Tuning a minibinder against a Lactobacillaceae phage infection protein

The target, a phage infection protein or possibly one domain of it: MEADKVKAIFSTDEDGYITGYQQEFWDGKEWQTPFDTTDAVEVAPGDIDTIVMGATKLIDGQFVLDTSKQAELEAEANKVIPTPEQQMINALGLQNAQLAAKVTTLTEKLGGES

The starting binder, 73 residues long: SNKIFLVRIRVRAIPKEEYERGKEPPPPSNVIKKLLREEEARRLIAETTANILNVLKGKKGIVVFIEVEVEEN

Modelled complex:
Amino acid sequence: MEADKVKAIFSTDEDGYITGYQQEFWDGKEWQTPFDTTDAVEVAPGDIDTIVMGATKLIDGQFVLDTSKQAELEAEANKVIPTPEQQMINALGLQNAQLAAKVTTLTEKLGGES
Amino acid sequence: SNKIFLVRIRVRAIPKEEYERGKEPPPPSNVIKKLLREEEARRLIAETTANILNVLKGKKGIVVFIEVEVEEN
Repeated sequence: MEADKVKAIFSTDEDGYITGYQQEFWDGKEWQTPFDTTDAVEVAPGDIDTIVMGATKLIDGQFVLDTSKQAELEAEANKVIPTPEQQMINALGLQNAQLAAKVTTLTEKLGGES
Repeated sequence: SNKIFLVRIRVRAIPKEEYERGKEPPPPSNVIKKLLREEEARRLIAETTANILNVLKGKKGIVVFIEVEVEEN
């Protein structure tokens, strides 16, 4: 239905696969487009939901999924062995979250007692 | 080897009177969904949030929820 379409703009990689998009939103009273609409296209929100990042192209106003590319991306994702750097980053991220929580608690105690 | 993040910014909005009567905000709309490097992600989040506030400037009688999700890809 035309009433179910939204304005959107798309970003693509060198091969033309969609790597991102922006779309208008409903603010409770009207549609808002917080972006330049010069190159915008009108698409169904349900079609936008089908986009597979890195494997979908927009060709002649239609989203086209490259299923071979999708399978390649899924296979690559399933080969994840964290590097030593990634393992350290994950551990440091957890430590930072725990430390931030402790500092917040301590700061509140010190501020409340002063 | 720069890391890639999936950045999603979603907006939910509802008329203030409906929200105060307990109506649930509608499902969010993806204002932005992009694969970006960290520096680009930080810049995009700041710019998009500012653009959302700019288009809402002067609007009354609405409650808006801006949700930002960042996931390493």

The binder's second strand pairs with a target strand at Tyr19, Tyr21 and Gln23, while its first strand and second helix meet a target loop carrying Phe25, Asp27 and Pro34. Every structure and binding verdict here is predicted, not measured. Each trial modifies the best design so far, the parent sequence, and only improvements carry forward.

Binder Ser29, on the second strand, rests against target Phe25. Any binding benefit from S29Q?

Result: Yes, a large predicted benefit, and it is kept. Gln29 still touches Phe25, adds contact with target Trp26 and hydrogen-bonds to its backbone. The longer reach of its amide probably explains the gain.

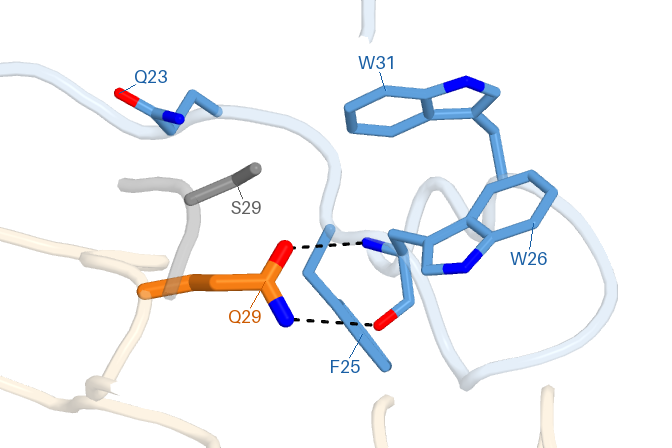
S29Q near target Phe25 and Trp26, with the old side chain gray, the new one orange and target residues blue. In every panel, a dashed line is a polar contact in that particular model; the description keeps to bonds found in a majority of the models.

Binder Ala13, on the first strand, touches target Asp27. Is the A13I variant predicted to bind more strongly?

Result: Yes, it appears to, and it becomes the parent sequence. In a shifted pose, Ile13 also reaches target Phe25, suggesting useful nonpolar contact.

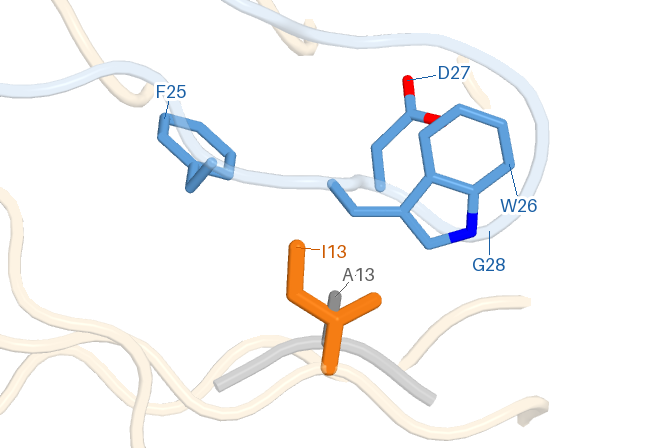
A13I beside target Phe25 and Asp27.

Binder Phe5, on the first strand, grazes target Glu85, while binder Lys33 pairs with target Tyr21 and touches Met53. Is the F5K and K33H variant affinity-enhancing, affinity-reducing or neutral?

Result: Neutral, as modelled. Lys5 makes no lasting contact. His33 preserves the old contacts and adds a hydrogen bond to Tyr21, with no net benefit for the pair.

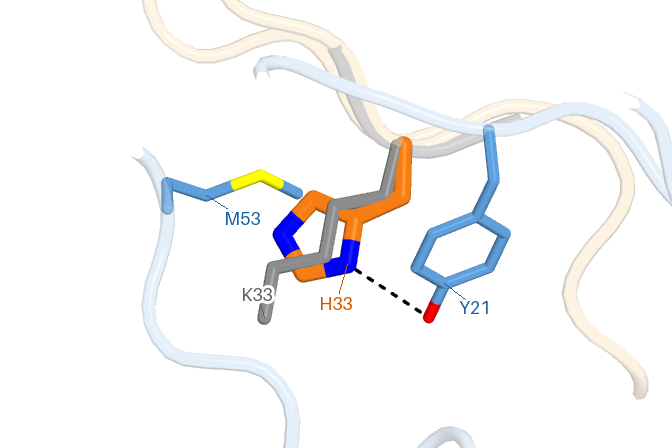
K33H beside target Tyr21 and Met53.

Binder Asn30, on the second strand, lies against target Gln23. Does N30I make a better or a worse binder?

Result: A far worse one, by prediction. The variant has no reliable pose, so contacts cannot explain the loss.

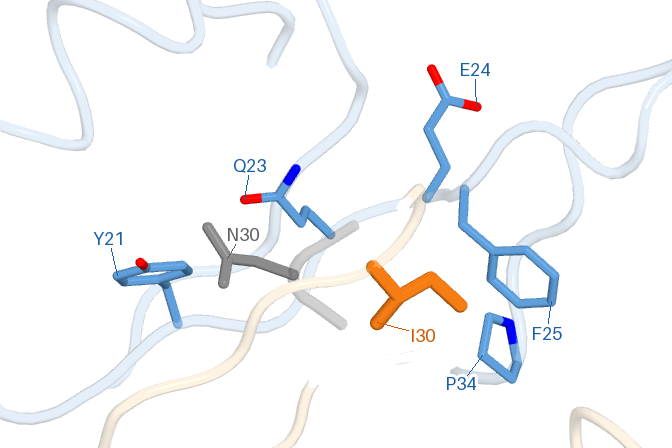
N30I laid onto the earlier design's pose, near target Tyr21 and Gln23.

Binder Ile32, on the second strand, presses against target Gln22, and binder Phe5 skims target Glu85. Are F5I and I32A likely to reinforce the interaction?

Result: Yes, it is predicted to be reinforced, and both are kept. The pose shifts, with Ala32 brushing target Tyr21 and Gln22 and Ile5 making no stable contact. Less bulk at 32 may let the strands settle together, though this trial cannot separate the substitutions.

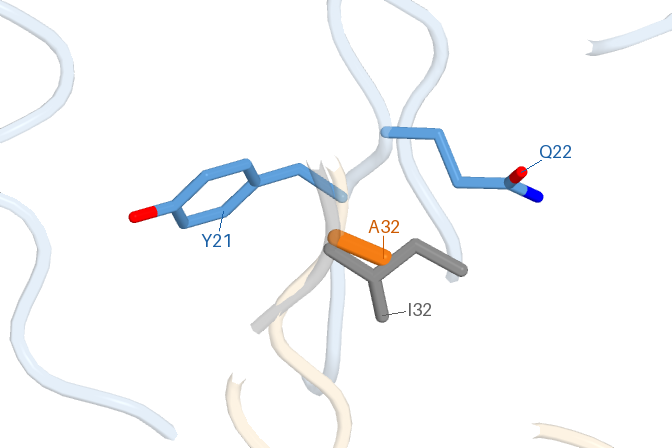
I32A near target Tyr21 and Gln22, with the old binder laid onto the new pose.

Binder Lys33 lies along target Tyr21 and Met53. Is the effect of K33R on affinity enhancing, neutral or detrimental?

Result: Predicted to be neutral. Arg33 keeps both contacts and the backbone bond to Tyr21, so lysine, histidine and arginine seem to do much the same job.

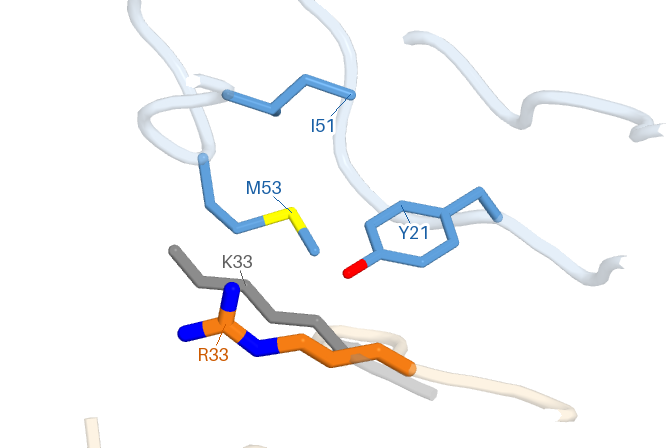
K33R beside target Tyr21, Ile51 and Met53.

Binder Lys3, in a loop, and Val70, on the third strand, have no consistent contact with the target. Any binding benefit from K3Y with V70A?

Result: No predicted benefit, no harm. The new residues also stay out of the interface, which is presumably why.

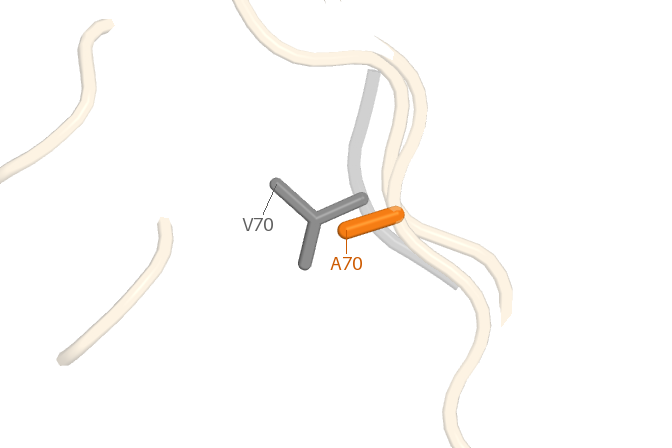
V70A, with no target residue close enough to draw.

Binder Leu56, on the second helix, sits against target Phe25. Is the L56F variant predicted to bind more strongly?

Result: No, it is predicted to bind more weakly. Phe56 touches target Phe25 and Asp27, but the pose shifts: binder Val55 leaves target Pro34, and binder Lys59 loses its salt bridge to target Glu30. The ring may be too bulky here.

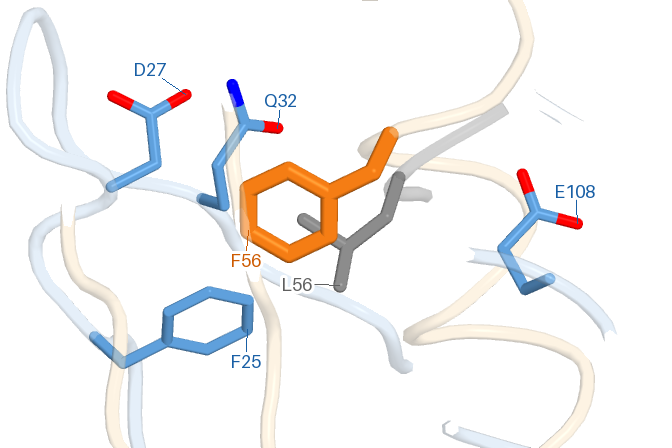
L56F near target Phe25, Asp27 and Gln32.

Binder Ile13 touches target Phe25 and Asp27, and binder Asn30 touches target Gln23. Do I13V and N30I together make a better or a worse binder?

Result: A better one, by prediction, and both join the parent sequence. Val13 retains only Asp27. Ile30 lies against target Tyr21 and hydrogen-bonds through its backbone to Gln23, while binder Lys34 gains hydrogen bonds to target Ser11 and Gln22 in the shifted pose. Given its poor showing alone, N30I seems to depend on context, perhaps Val13, the smaller Ala32 or both.

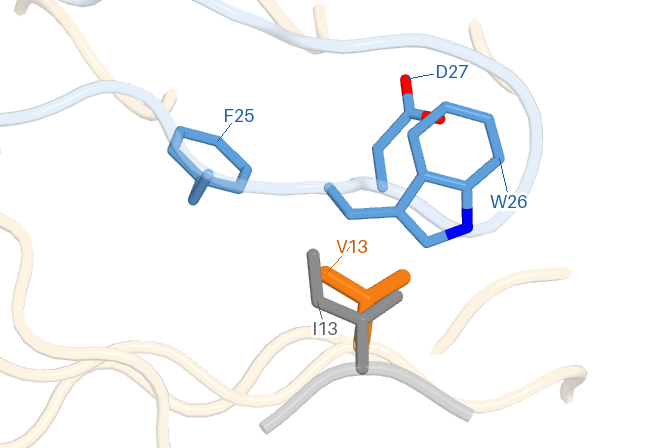
I13V near target Phe25, Trp26 and Asp27.

Binder Ala32 brushes target Tyr21 and Gln22. Binder Asn51, on the second helix, touches target Pro34 and hydrogen-bonds to its backbone. Are A32I and N51M likely to reinforce the interaction?

Result: No, it is predicted to be badly undermined. The binder takes a different pose, where Ile32 has no lasting contact and Met51 touches Pro34 without the hydrogen bond. Either substitution could be responsible.

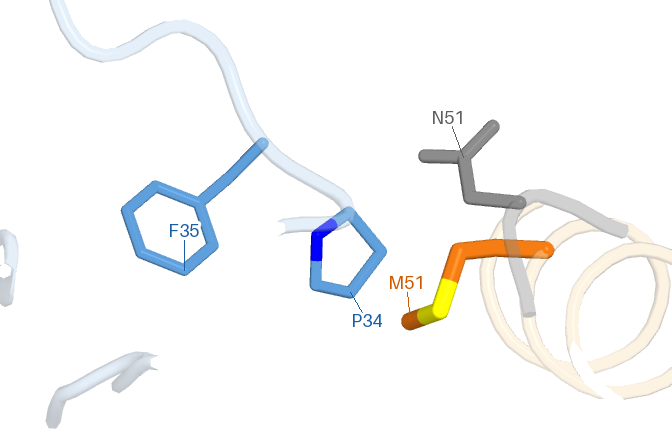
N51M beside target Pro34 and Phe35.

On the binder's second helix, Ile52 and Val55 both cover target Phe25 and Pro34, and Val55 also meets target Gln32. Is the effect of I52Y with V55Y enhancing, neutral or detrimental?

Result: Detrimental to predicted affinity. Tyr52 hydrogen-bonds to target Gln22, and Tyr55 to target Gln32 and the Thr33 backbone. Neither touches Phe25, however, and binder Gln29 loses its hold on the loop. The new polar bonds apparently do not repay those losses.

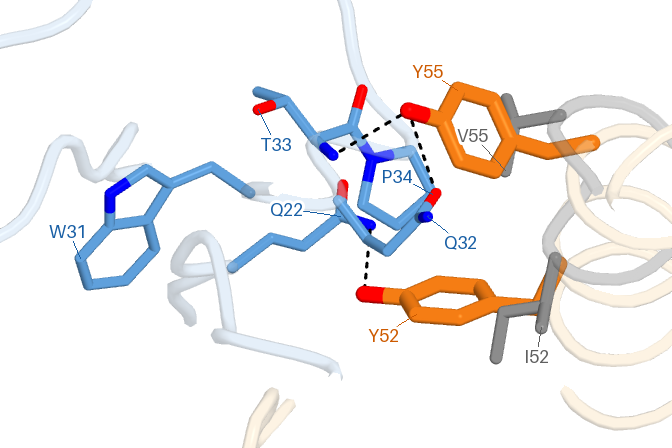
I52Y and V55Y near target Gln22, Gln32, Thr33 and Pro34, with the old binder laid onto the new pose.

Binder Val55 sits among target Phe25, Gln32 and Pro34. Is V55Y alone affinity-enhancing, affinity-reducing or neutral?

Result: Strongly affinity-reducing, as modelled. Tyr55 hydrogen-bonds to target Asp27 but leaves Phe25 and Pro34, and binder Leu56 also loses Phe25. A compact nonpolar side chain seems to fit best. The contacts do not clearly explain why the double tyrosine variant suffers less.

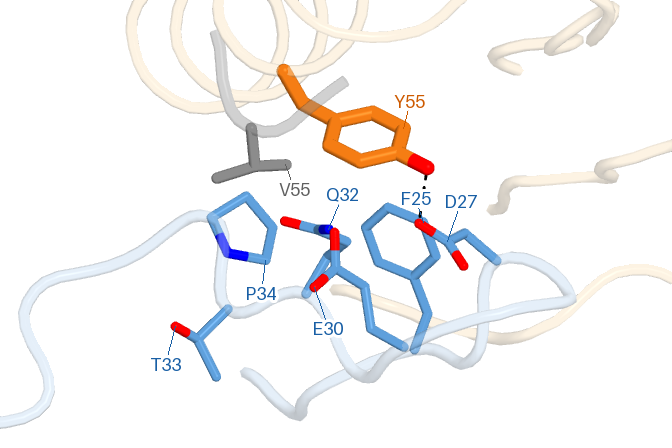
V55Y among target Phe25, Asp27, Gln32 and Pro34.

Binder Thr48, on the second helix, only just reaches target Gln22. Any binding benefit from T48F?

Result: Neither benefit nor harm is predicted. Phe48 makes fuller contact with Gln22, but losses elsewhere may cancel that, including hydrogen bonds from binder Lys34 to Gln22 and from binder Asn51 to target Pro34.

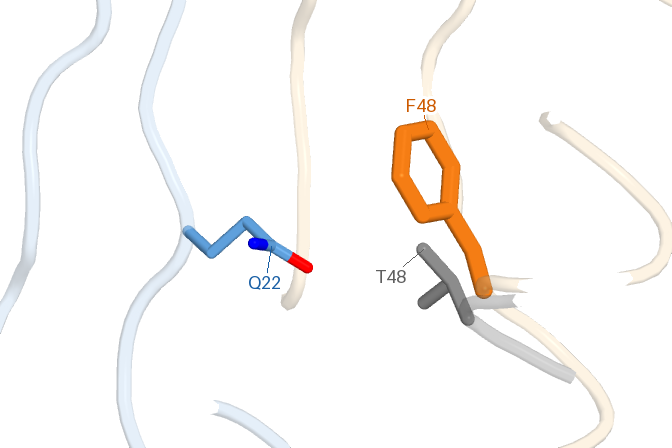
T48F beside target Gln22, with the old binder laid onto the new pose.

Binder Gln29 holds target Phe25 and Trp26, and binder Ile52 covers target Phe25 and Pro34. Is the Q29M and I52D variant predicted to bind more strongly?

Result: No, its predicted binding is far weaker. Met29 keeps Phe25 but loses Trp26 and the hydrogen bond, while Asp52 drops out of steady contact. Removing the amide and placing a charge on a nonpolar patch are both plausible causes.

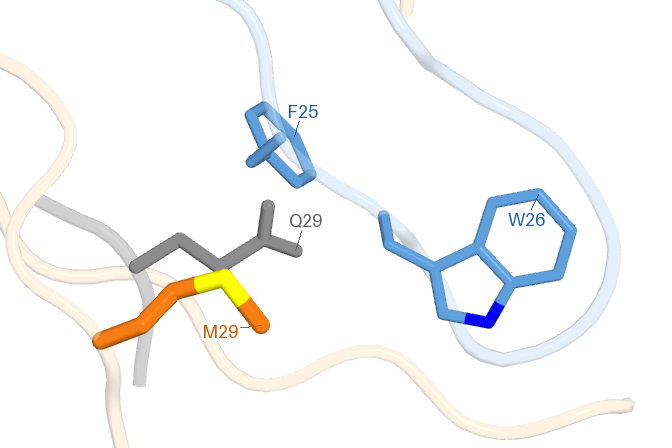
Q29M near target Phe25 and Trp26, with the old binder laid onto the new pose.

Binder Ala32 lightly touches target Tyr21 and Gln22. Does A32V make a better or a worse binder?

Result: Neither; predicted binding stays comparable. Val32 settles against Gln22, so there seems to be room for a little more bulk, but no reward.

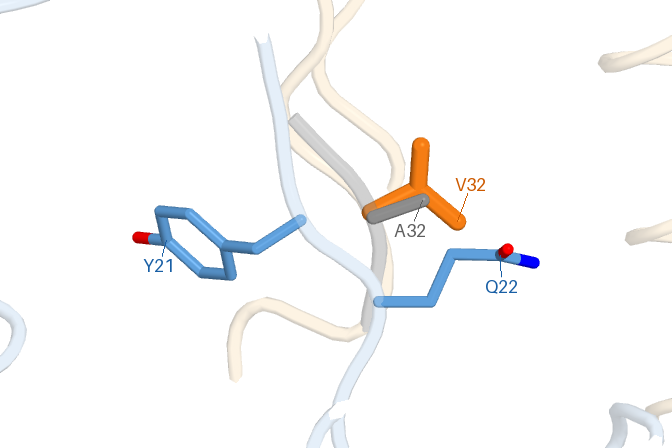
A32V beside target Tyr21 and Gln22.

The parent sequence still has Ala32 grazing target Tyr21 and Gln22. Is A32I alone likely to reinforce the interaction?

Result: No, it is predicted to be severely undermined. Ile32 hardly meets Gln22, and the strand appears to slip: binder Gln29 now pairs with target Gln23 and loses its bond to target Trp26. Isoleucine is probably too large here, which fits both earlier trials that exchange it with alanine.

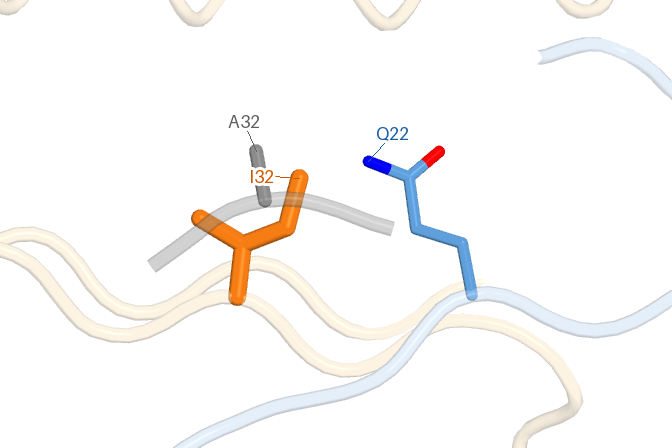
A32I beside target Gln22, with the old binder laid onto the new pose.

The best design comes from the I13V and N30I trial. It differs from the start by F5I, A13V, S29Q, N30I and I32A, and is predicted to bind far better.

Its sequence: SNKIILVRIRVRVIPKEEYERGKEPPPPQIVAKKLLREEEARRLIAETTANILNVLKGKKGIVVFIEVEVEEN

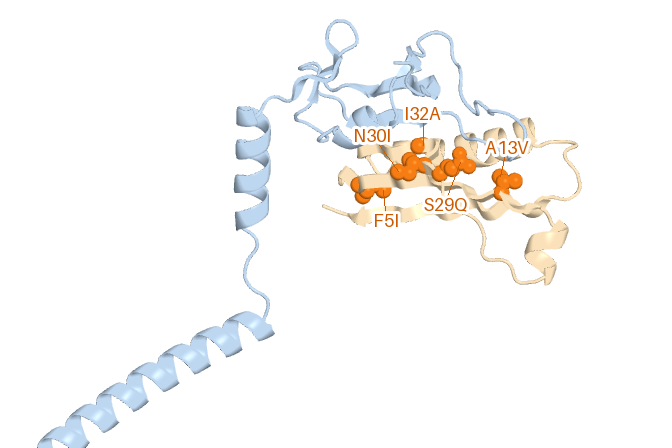
The final complex, with the target pale blue, the binder pale orange and side chains that differ from the start as orange spheres.

The predictions favor a binder whose Val31, Lys33 and Leu35 pair by backbone with target Gln23, Tyr21 and Thr19. Along that binder strand, they favor glutamine at 29 to reach the target's Trp26 backbone, and alanine or valine at 32. Position 33 is tolerant, while isoleucine at 30 is favored only in combination with other substitutions.

Around target Phe25 and Pro34, they favor the binder's aliphatic Val11, Ile52, Val55 and Leu56. At the rim, binder Asn51 supplies a hydrogen bond and binder Lys59 a positive charge for target Asp27 and Glu30. The binder substitutions to avoid are isoleucine at 32, aromatic rings at 55 or 56 and, less certainly, tyrosine or aspartate at 52.